This site asks a binder to cover oily and charged groups together. The target is a winged helix-turn-helix transcriptional regulator from a Christensenellaceae bacterium, possibly a single domain of it, and its helices present leucine, isoleucine and phenylalanine side chains among lysines and carboxylates. A binder has to bury the former while leaving the latter with partners or access to water. Every structure and outcome described here is computed, and none has been measured.

Target sequence: MTLYPAYEKSMQTCIRVNPEEQTVNIGKNTIDLTQQECLLLLTLAKKPCATVSREELLFIAWDCCYPIKTRTVDVHIARLRKKIGRRLIKTERGKGYSLQAIKLN

Starting nanobody sequence: QVQLQESGGGLVQAGGSLRLSCAASGITSDDPYLAWYRQTPGKQRERIAIIIIEGFITYVDSVKGRFTISRDDAKNTMYLQMNSLIPEDTAVYYCNLVQFPGSAFTKFWGRGTQVTVSS

Computed backbone of the complex, before any changes:
């Protein structure tokens, strides 16, 4: 899956998610992800810029429709944010998270 | 209301193959999650494959390379191709659909189909 940061006008930085390899490419850099980080990123990338709830993220990444603790999502989002860049994942206060990216056809 | 019906289960020798089908009706979301689960007696239901987005599918490690999930949108049918079956694959297999109409999950399950793998 290929995306571009929503905050870049030139669309020069390519974001490529590689689920089989559990990696993401940010430009020329290849970044290793845990399985949970990869699933979180894929779920956010399903509808770029749209808010994804913590419940949906927990369901996809942990196979849990009714979480014991949604804080687990927050911890893993923080780890993912450090790996791929703080500007790519926005906290939607009281609602969840969104990926600040553009998907081209 | 969403209704799911699994078919294609049965008894198969180790090393054999089966193809499970899940026919769906009554879907109201344009973007539901589709998954296969399995359950052995005394254990919790385990998600083994899920379609997250078109072209992106995840599998648990125990079935990777042996099982393939797919979808026929024209028929509203999901499939699970199971190859190289082993006795540990013996379980009831469930089709699962999850919609997010409004603020909460709405989970739908099929009745399950038994798969038995003999050694």
């Amino acid at each position: 899956m290929t995306l571009y940061p929503a905050y870049e006008k030139s669309m020069q930085t390519c974001i490529r998610v590689n689920p089989e390899e559990q990696t993401v490419n940010i430009g020329k850099n290849t970044i290793d992800l845990t399985q949970q980080e990869c699933l979180l990123l894929l779920t956010l990338a399903k509808k770029p810029c749209a808010t994804v709830s913590r419940e949906e993220l927990l369901f996809i990444a942990w196979d849990c429709c009714y979480p014991i603790k949604t804080r687990t999502v927050d911890v893993h989002i923080a780890r993912l944010r450090k790996k791929i860049g703080r500007r790519l994942i926005k906290t939607e206060r009281g609602k969840g998270y969104s990926l600040q990216a553009i998907k081209l056809n | 209301q969403v209704q799911l019906q699994e078919s294609g289960g049965g008894l198969v020798q180790a090393g054999g193959s089966l193809r499970l089908s899940c026919a769906a009706s009554g879907i109201t979301s344009d973007d539901p999650y589709l998954a296969w689960y399995r359950q052995t007696p005394g254990k919790q239901r385990e998600r083994i494959a899920i379609i997250i987005i078109e072209g992106f599918i995840t599998y648990v490690d125990s079935v990777k390379g042996r099982f393939t999930i797919s979808r026929d949108d024209a028929k509203n049918t999901m499939y699970l191709q199971m190859n190289s079956l082993i006795p540990e694959d013996t379980a009831v297999y469930y089709c699962n659909l999850v919609q997010f109409p409004g603020s909460a999950f709405t989970k739908f399950w099929g009745r399950g189909t038994q798969v038995t793998v003999s050694s």

Residues are numbered sequentially along each chain, without an antibody numbering scheme. In the starting model, the binder's CDR1 meets target K46 and E56, CDR2 lies over target L39, L42 and I60, and CDR3 covers target F59. Framework residues Y37 and R47 engage target D63. All edits are to the binder, and each round is compared with the baseline, the best design up to that point.

Round 1, D31L+Y33W in CDR1, is predicted to bind far worse. D31 forms a salt bridge with target K46, which leucine only grazes. Y33 lies against target K46, E56, F59 and I60 and hydrogen-bonds to E56, whereas tryptophan leaves E56 and F59 for L42 and T43 as the pose shifts. Two polar anchors disappear together, so the cost cannot be assigned to either edit.

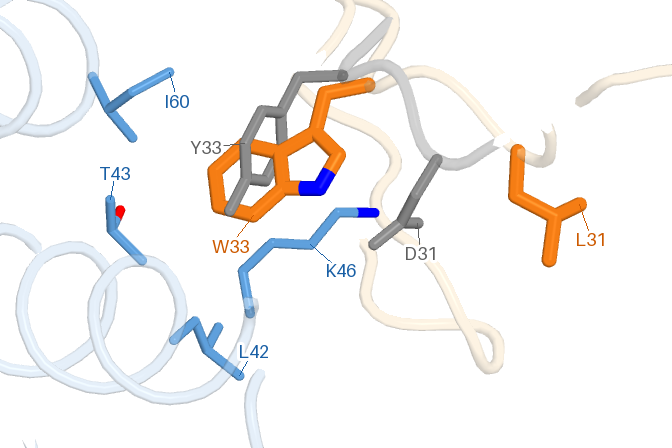
D31L+Y33W near target L42, T43, K46 and I60, with the old binder laid onto the new pose, old side chains in gray, new ones in orange and target residues in blue. These views use one predicted model apiece and draw its polar contacts as dashes; only those that persist from model to model count as bonds in the text.

Round 2 tries D31E+T58G, and predicted binding is about the same. The longer acid moves its salt bridge from target K46 to K47 and adds a backbone hydrogen bond to K46. In CDR2, glycine gives up most of threonine's contact with target L39, while neighboring binder Y59 gains a backbone hydrogen bond to target Q35. Gains and losses may cancel, and the starting design remains the baseline.

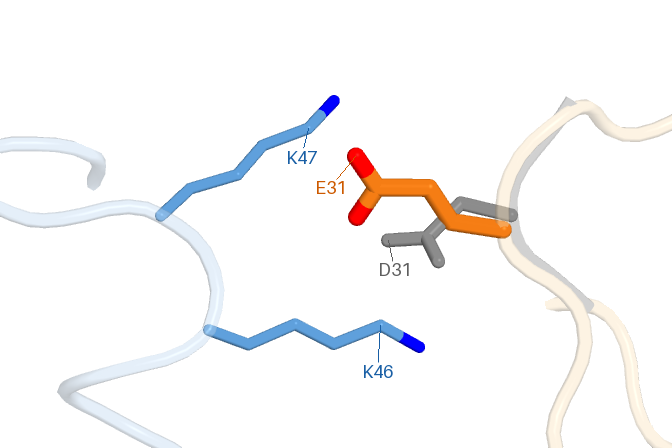
D31E beside target K46 and K47.

In round 3, I52V in CDR2 leaves the expected affinity essentially unchanged. Isoleucine touches target L42 and I60 and makes a backbone hydrogen bond to K46. Valine, one carbon smaller, retains only the I60 contact, which suggests that the others contribute little here. The edit is not kept.

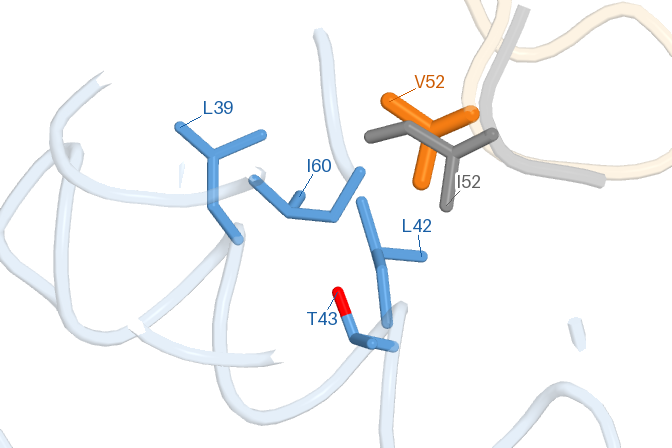
I52V among target L39, L42, T43 and I60.

Round 4, F56Y+T58H in CDR2, is predicted to strengthen binding. Tyrosine preserves the ring's contacts with target M1, P19 and L42, and its hydroxyl adds a hydrogen bond to the M1 backbone. Histidine stays against target L39, as threonine does, but also reaches Q35 and hydrogen-bonds to it. Both edits add a polar partner without sacrificing hydrophobic contact, a plausible source of the gain, though their shares are unknown. The pair enters the baseline.

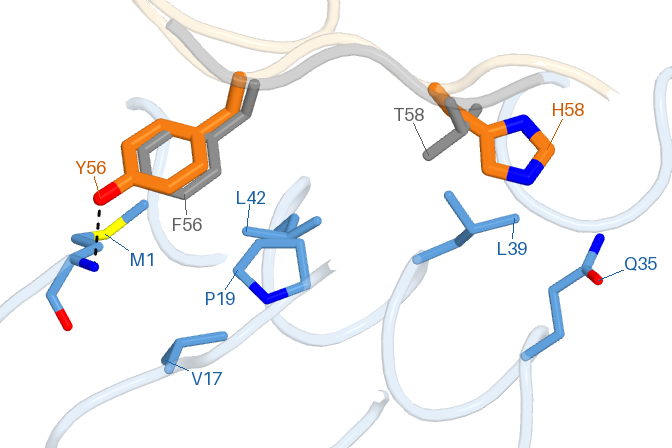
F56Y+T58H with target M1, V17, P19, Q35, L39 and L42.

The calculation favors round 5, I52V+A104H. Valine sits loosely among target L39, L42, T43, K46 and I60, without isoleucine's closer contacts or backbone hydrogen bond. In CDR3, histidine brushes target E55, where alanine has no lasting contact, and binder Y56 now touches target E20. The neutral result for I52V alone points toward A104H, but that test preceded the round 4 edits, and such light contacts explain little. Both edits are carried forward.

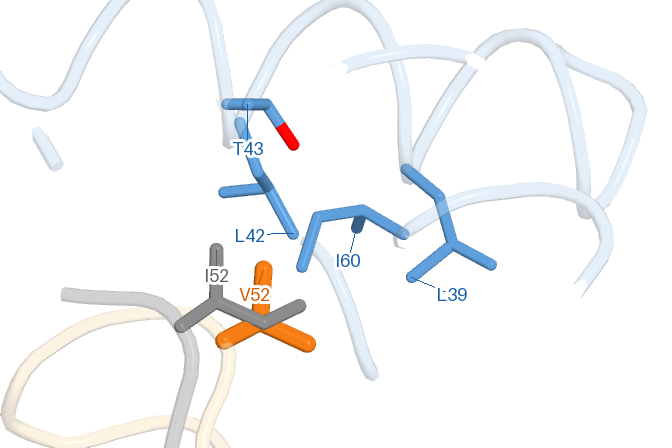
I52V surrounded by target L39, L42, T43 and I60.

Y33V+I53E, in round 6, is expected to reduce affinity sharply. Valine is too short to replace the tyrosine, losing target E56 and F59 and only skimming K46 and I60. In CDR2, I53 rests against target L42 and K46, while glutamate makes faint contacts and no salt bridge with that lysine. The pose moves, and binder R47 loses its salt bridge to target D63. Both the missing ring and a charge beside a hydrophobic patch could contribute.

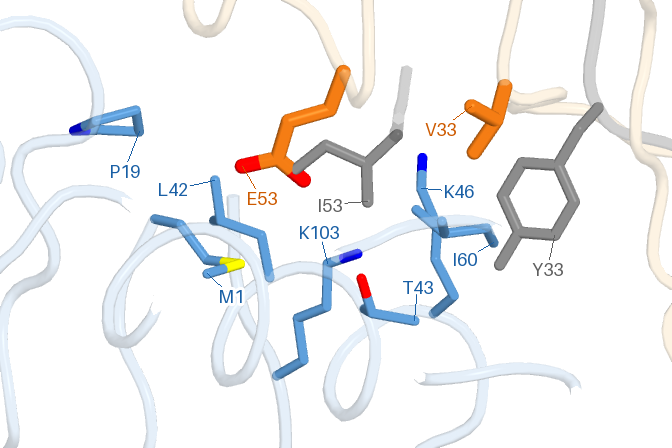
Y33V+I53E with target M1, P19, L42, T43, K46, I60 and K103.

Round 7 makes the CDR3 edit K107Y, with no clear change in predicted binding. Tyrosine keeps lysine's contact with target F59 and extends to C65, but binder F100 loses its own contact with F59. The new ring seems to redistribute the packing without improving it, and K107 stays.

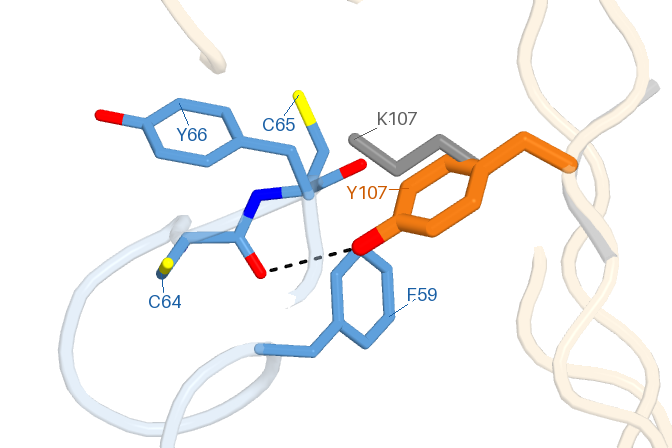
K107Y near target F59, C64, C65 and Y66.

Round 8, Y33F+I53L, is strongly disfavored by the calculation. Without the hydroxyl, the ring at 33 has no hydrogen bond to target E56 and lies against T43, K46 and I60, away from F59. Leucine at 53 keeps target L42 but trades K46 for M1. The binder again shifts and loses the salt bridge from its R47 to target D63, so two chemically mild edits together disturb distant parts of the interface.

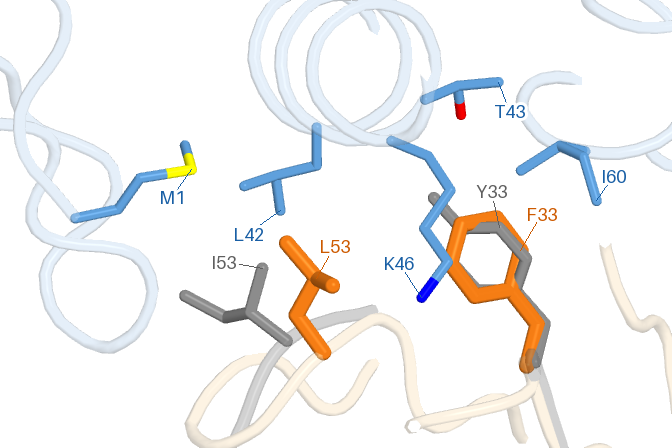
Y33F+I53L near target M1, L42, T43, K46 and I60, with the old binder laid onto the new pose.

In round 9, Y33T alone is predicted to weaken binding greatly. Threonine hydrogen-bonds to target K46 and touches I60, but no longer reaches E56 or F59. The pose changes, breaking the salt bridges from binder D31 to target K46 and from binder R47 to target D63. This single edit shows that position 33 matters in the model, and suggests that a hydroxyl needs the ring's reach to be useful there.

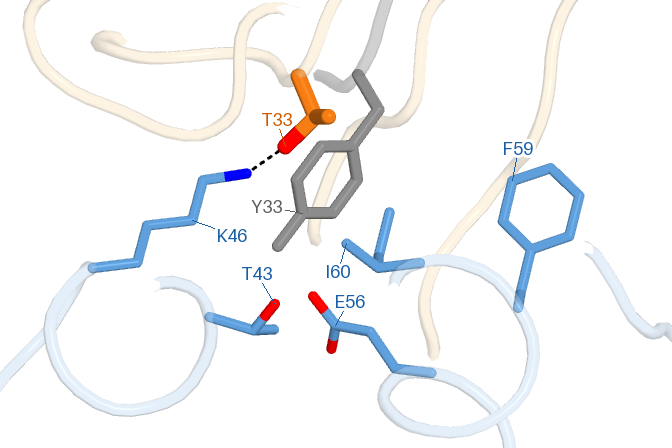
Y33T with target T43, K46, E56, F59 and I60.

Round 10, Y33F+N96S, is predicted to bind worse. This time phenylalanine stays against target E56, F59 and I60, though the hydrogen bond to E56 and the K46 contact are gone. Serine in CDR3 drops asparagine's faint contact with target F59. New salt bridges, from binder K64 to target E20 and from binder K107 to target D63, do not make up the difference. The result is consistent with a role for the tyrosine hydroxyl, although N96S may share the cost.

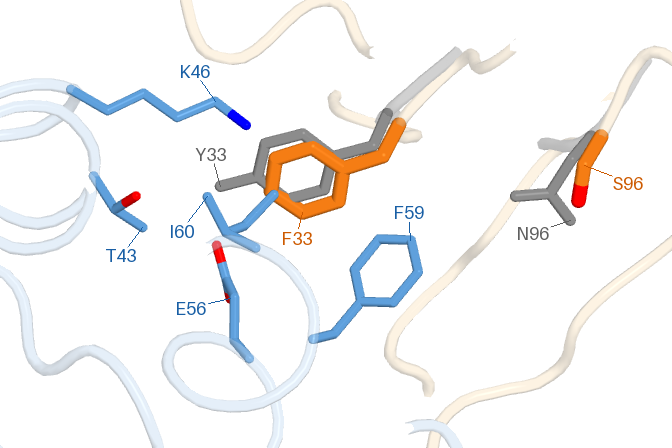
Y33F+N96S in a view that includes target T43, K46, E56, F59 and I60.

A large loss of affinity is expected for Y33W+S103Y in round 11. Tryptophan again abandons target E56 and F59, settling against L42, T43 and I60 in a displaced pose. In CDR3, S103 lightly touches target S53 and E55, whereas tyrosine meets A50 and forms a backbone hydrogen bond to target K47. Binder R47 loses its salt bridge to target D63 and its hydrogen bond to the F59 backbone. The added bulk may be hard to fit in the original orientation.

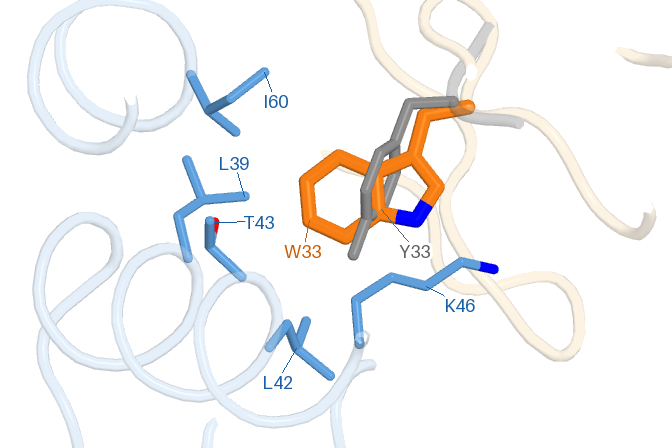
Y33W near target L39, L42, T43, K46 and I60, with the old binder laid onto the new pose.

Round 12, D31P+Y33W, is also predicted to bind far worse. Here tryptophan reproduces tyrosine's contacts, including a hydrogen bond to target E56, and adds T43. Proline, however, cannot form aspartate's salt bridge with target K46 and may constrain CDR1. The loss could come from either residue, but preserving the contacts at 33 is evidently not enough for this pair.

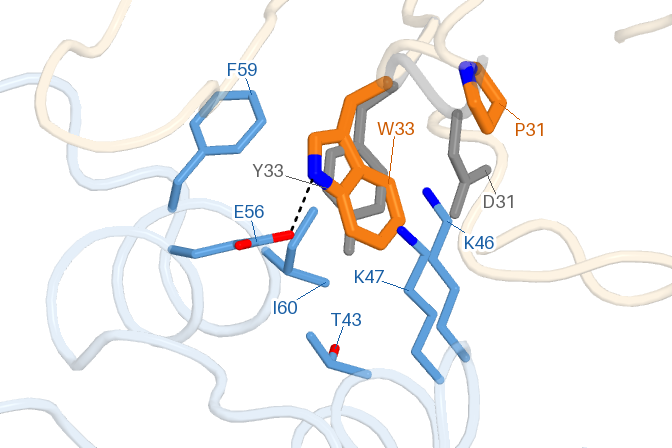
D31P+Y33W beside target T43, K46, K47, E56, F59 and I60.

The calculation strongly disfavors round 13, Y56N+S103N. Asparagine at 56 still touches target P19 and L42 but loses E20, and binder I53 comes away from target L42. At 103, asparagine loses serine's light contacts with target S53 and E55. A small amide is a poor cover for proline and leucine, so the missing ring is the likelier cause, though neither edit is tested alone.

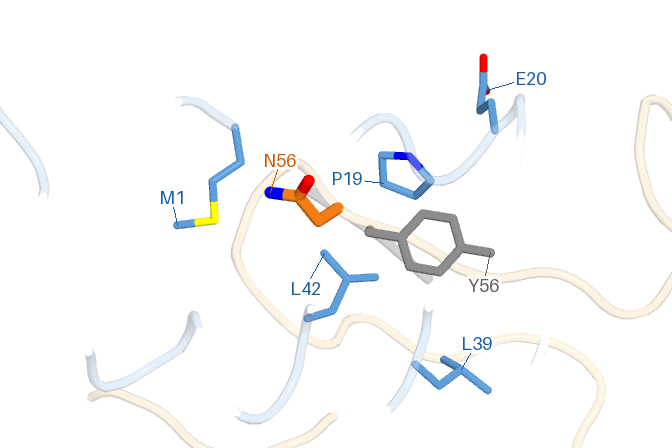
Y56N with target M1, P19, E20, L39 and L42.

Round 14, Y33L, is predicted to weaken binding by a wide margin. Leucine maintains the hydrophobic contacts with target F59 and I60, but loses K46 and E56, hydrogen bond included. Because this happens without a notable change of pose, it suggests that tyrosine's value lies partly in serving the charged residues next to the hydrophobic patch.

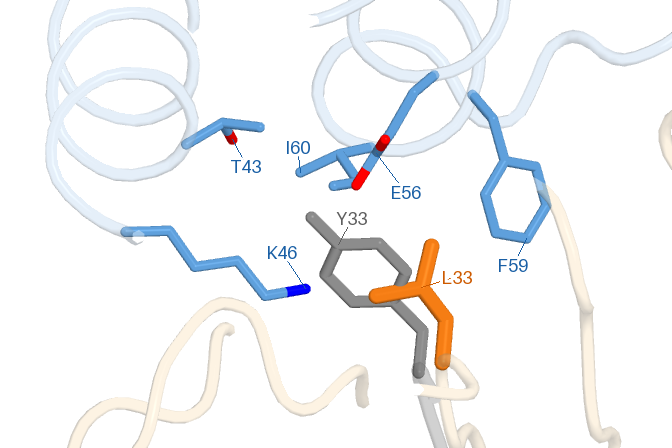
Y33L among target T43, K46, E56, F59 and I60.

In round 15, P101R in CDR3 is expected to enhance affinity. Neither proline nor arginine makes a lasting contact with the target. The changes are next door, where binder G102 gains a backbone hydrogen bond to target S53 and binder S103 settles against target E55. Removing proline may free the loop to fit more closely, and a positive charge may suit this acidic region, although no salt bridge appears. R101 joins the baseline.

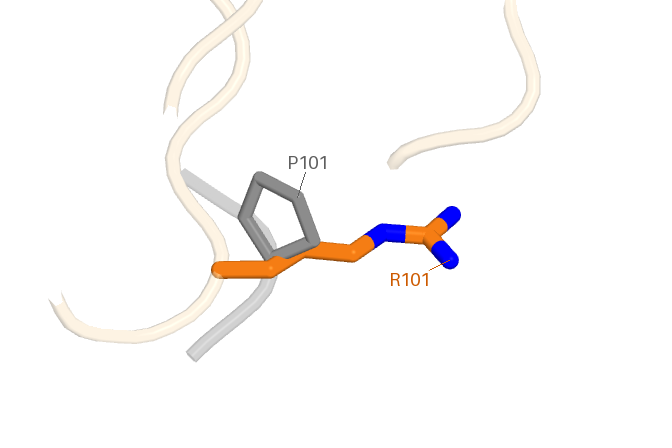
P101R, with no target residue close enough to be drawn.

Round 16 restores two starting residues with V52I+H58T and is predicted to bind worse. Isoleucine adds target L42 to valine's I60 contact, while threonine keeps L39 but loses histidine's contact with Q35. Renewed contacts from binder I53 and Y56 to target M1 do not compensate. Since isoleucine and valine are about equivalent in round 3, losing histidine is the more probable explanation.

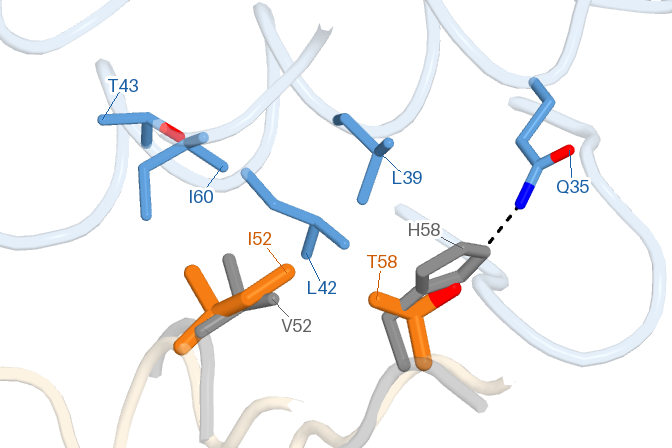
V52I+H58T with target Q35, L39, L42, T43 and I60.

F100K, in round 17, is expected to reduce affinity. This CDR3 phenylalanine spans target E55, E56 and F59, whereas lysine offers only a salt bridge to E56. Binder F105 moves from target C65 to E56 and F59, and the contacts gained by G102 and S103 in round 15 disappear. An exposed ion pair apparently cannot replace a ring that covers the surface and may also support the loop.

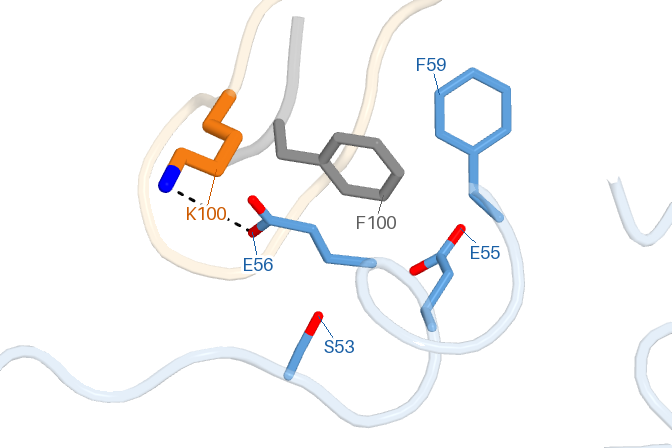
F100K near target S53, E55, E56 and F59.

The best design overall is the round 15 baseline, which carries I52V+F56Y+T58H+P101R+A104H. It is predicted to bind far better than the starting nanobody, and its interface is modelled with confidence.

Final nanobody sequence: QVQLQESGGGLVQAGGSLRLSCAASGITSDDPYLAWYRQTPGKQRERIAIIVIEGYIHYVDSVKGRFTISRDDAKNTMYLQMNSLIPEDTAVYYCNLVQFRGSHFTKFWGRGTQVTVSS

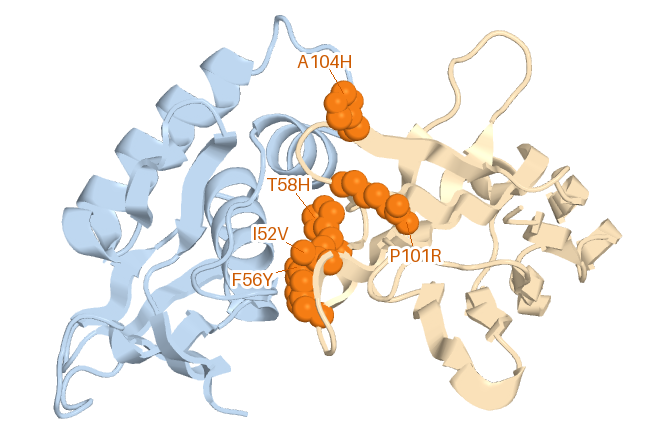
The whole final complex, with the target in pale blue, the binder in pale orange and the side chains that differ from the start as orange spheres.

The predictions favor, above all, tyrosine at binder position 33, where it covers target F59 and I60, lies along K46 and hydrogen-bonds to E56. Every design that replaces it is disfavored, with threonine and leucine each costly alone. Around it, the favored designs keep an acid at 31 for the target's K46 or K47, and framework Y37 and R47 for target D63, although those two framework positions are never varied.

In CDR2, the predictions favor an aromatic side chain at 56 over target P19 and L42, together with histidine at 58 reaching target Q35 and L39. Position 52 accepts valine or isoleucine, and isoleucine remains the safest choice at 53. In CDR3, they favor phenylalanine at 100 and arginine over proline at 101, with the following residues close to target S53 and E55. Histidine at 104 is a tentative preference, and 107 tolerates lysine or tyrosine. The changes to avoid are those that exchange the rings at 33, 56 or 100 for small or charged side chains, or that move the binder enough to break its salt bridge to target D63.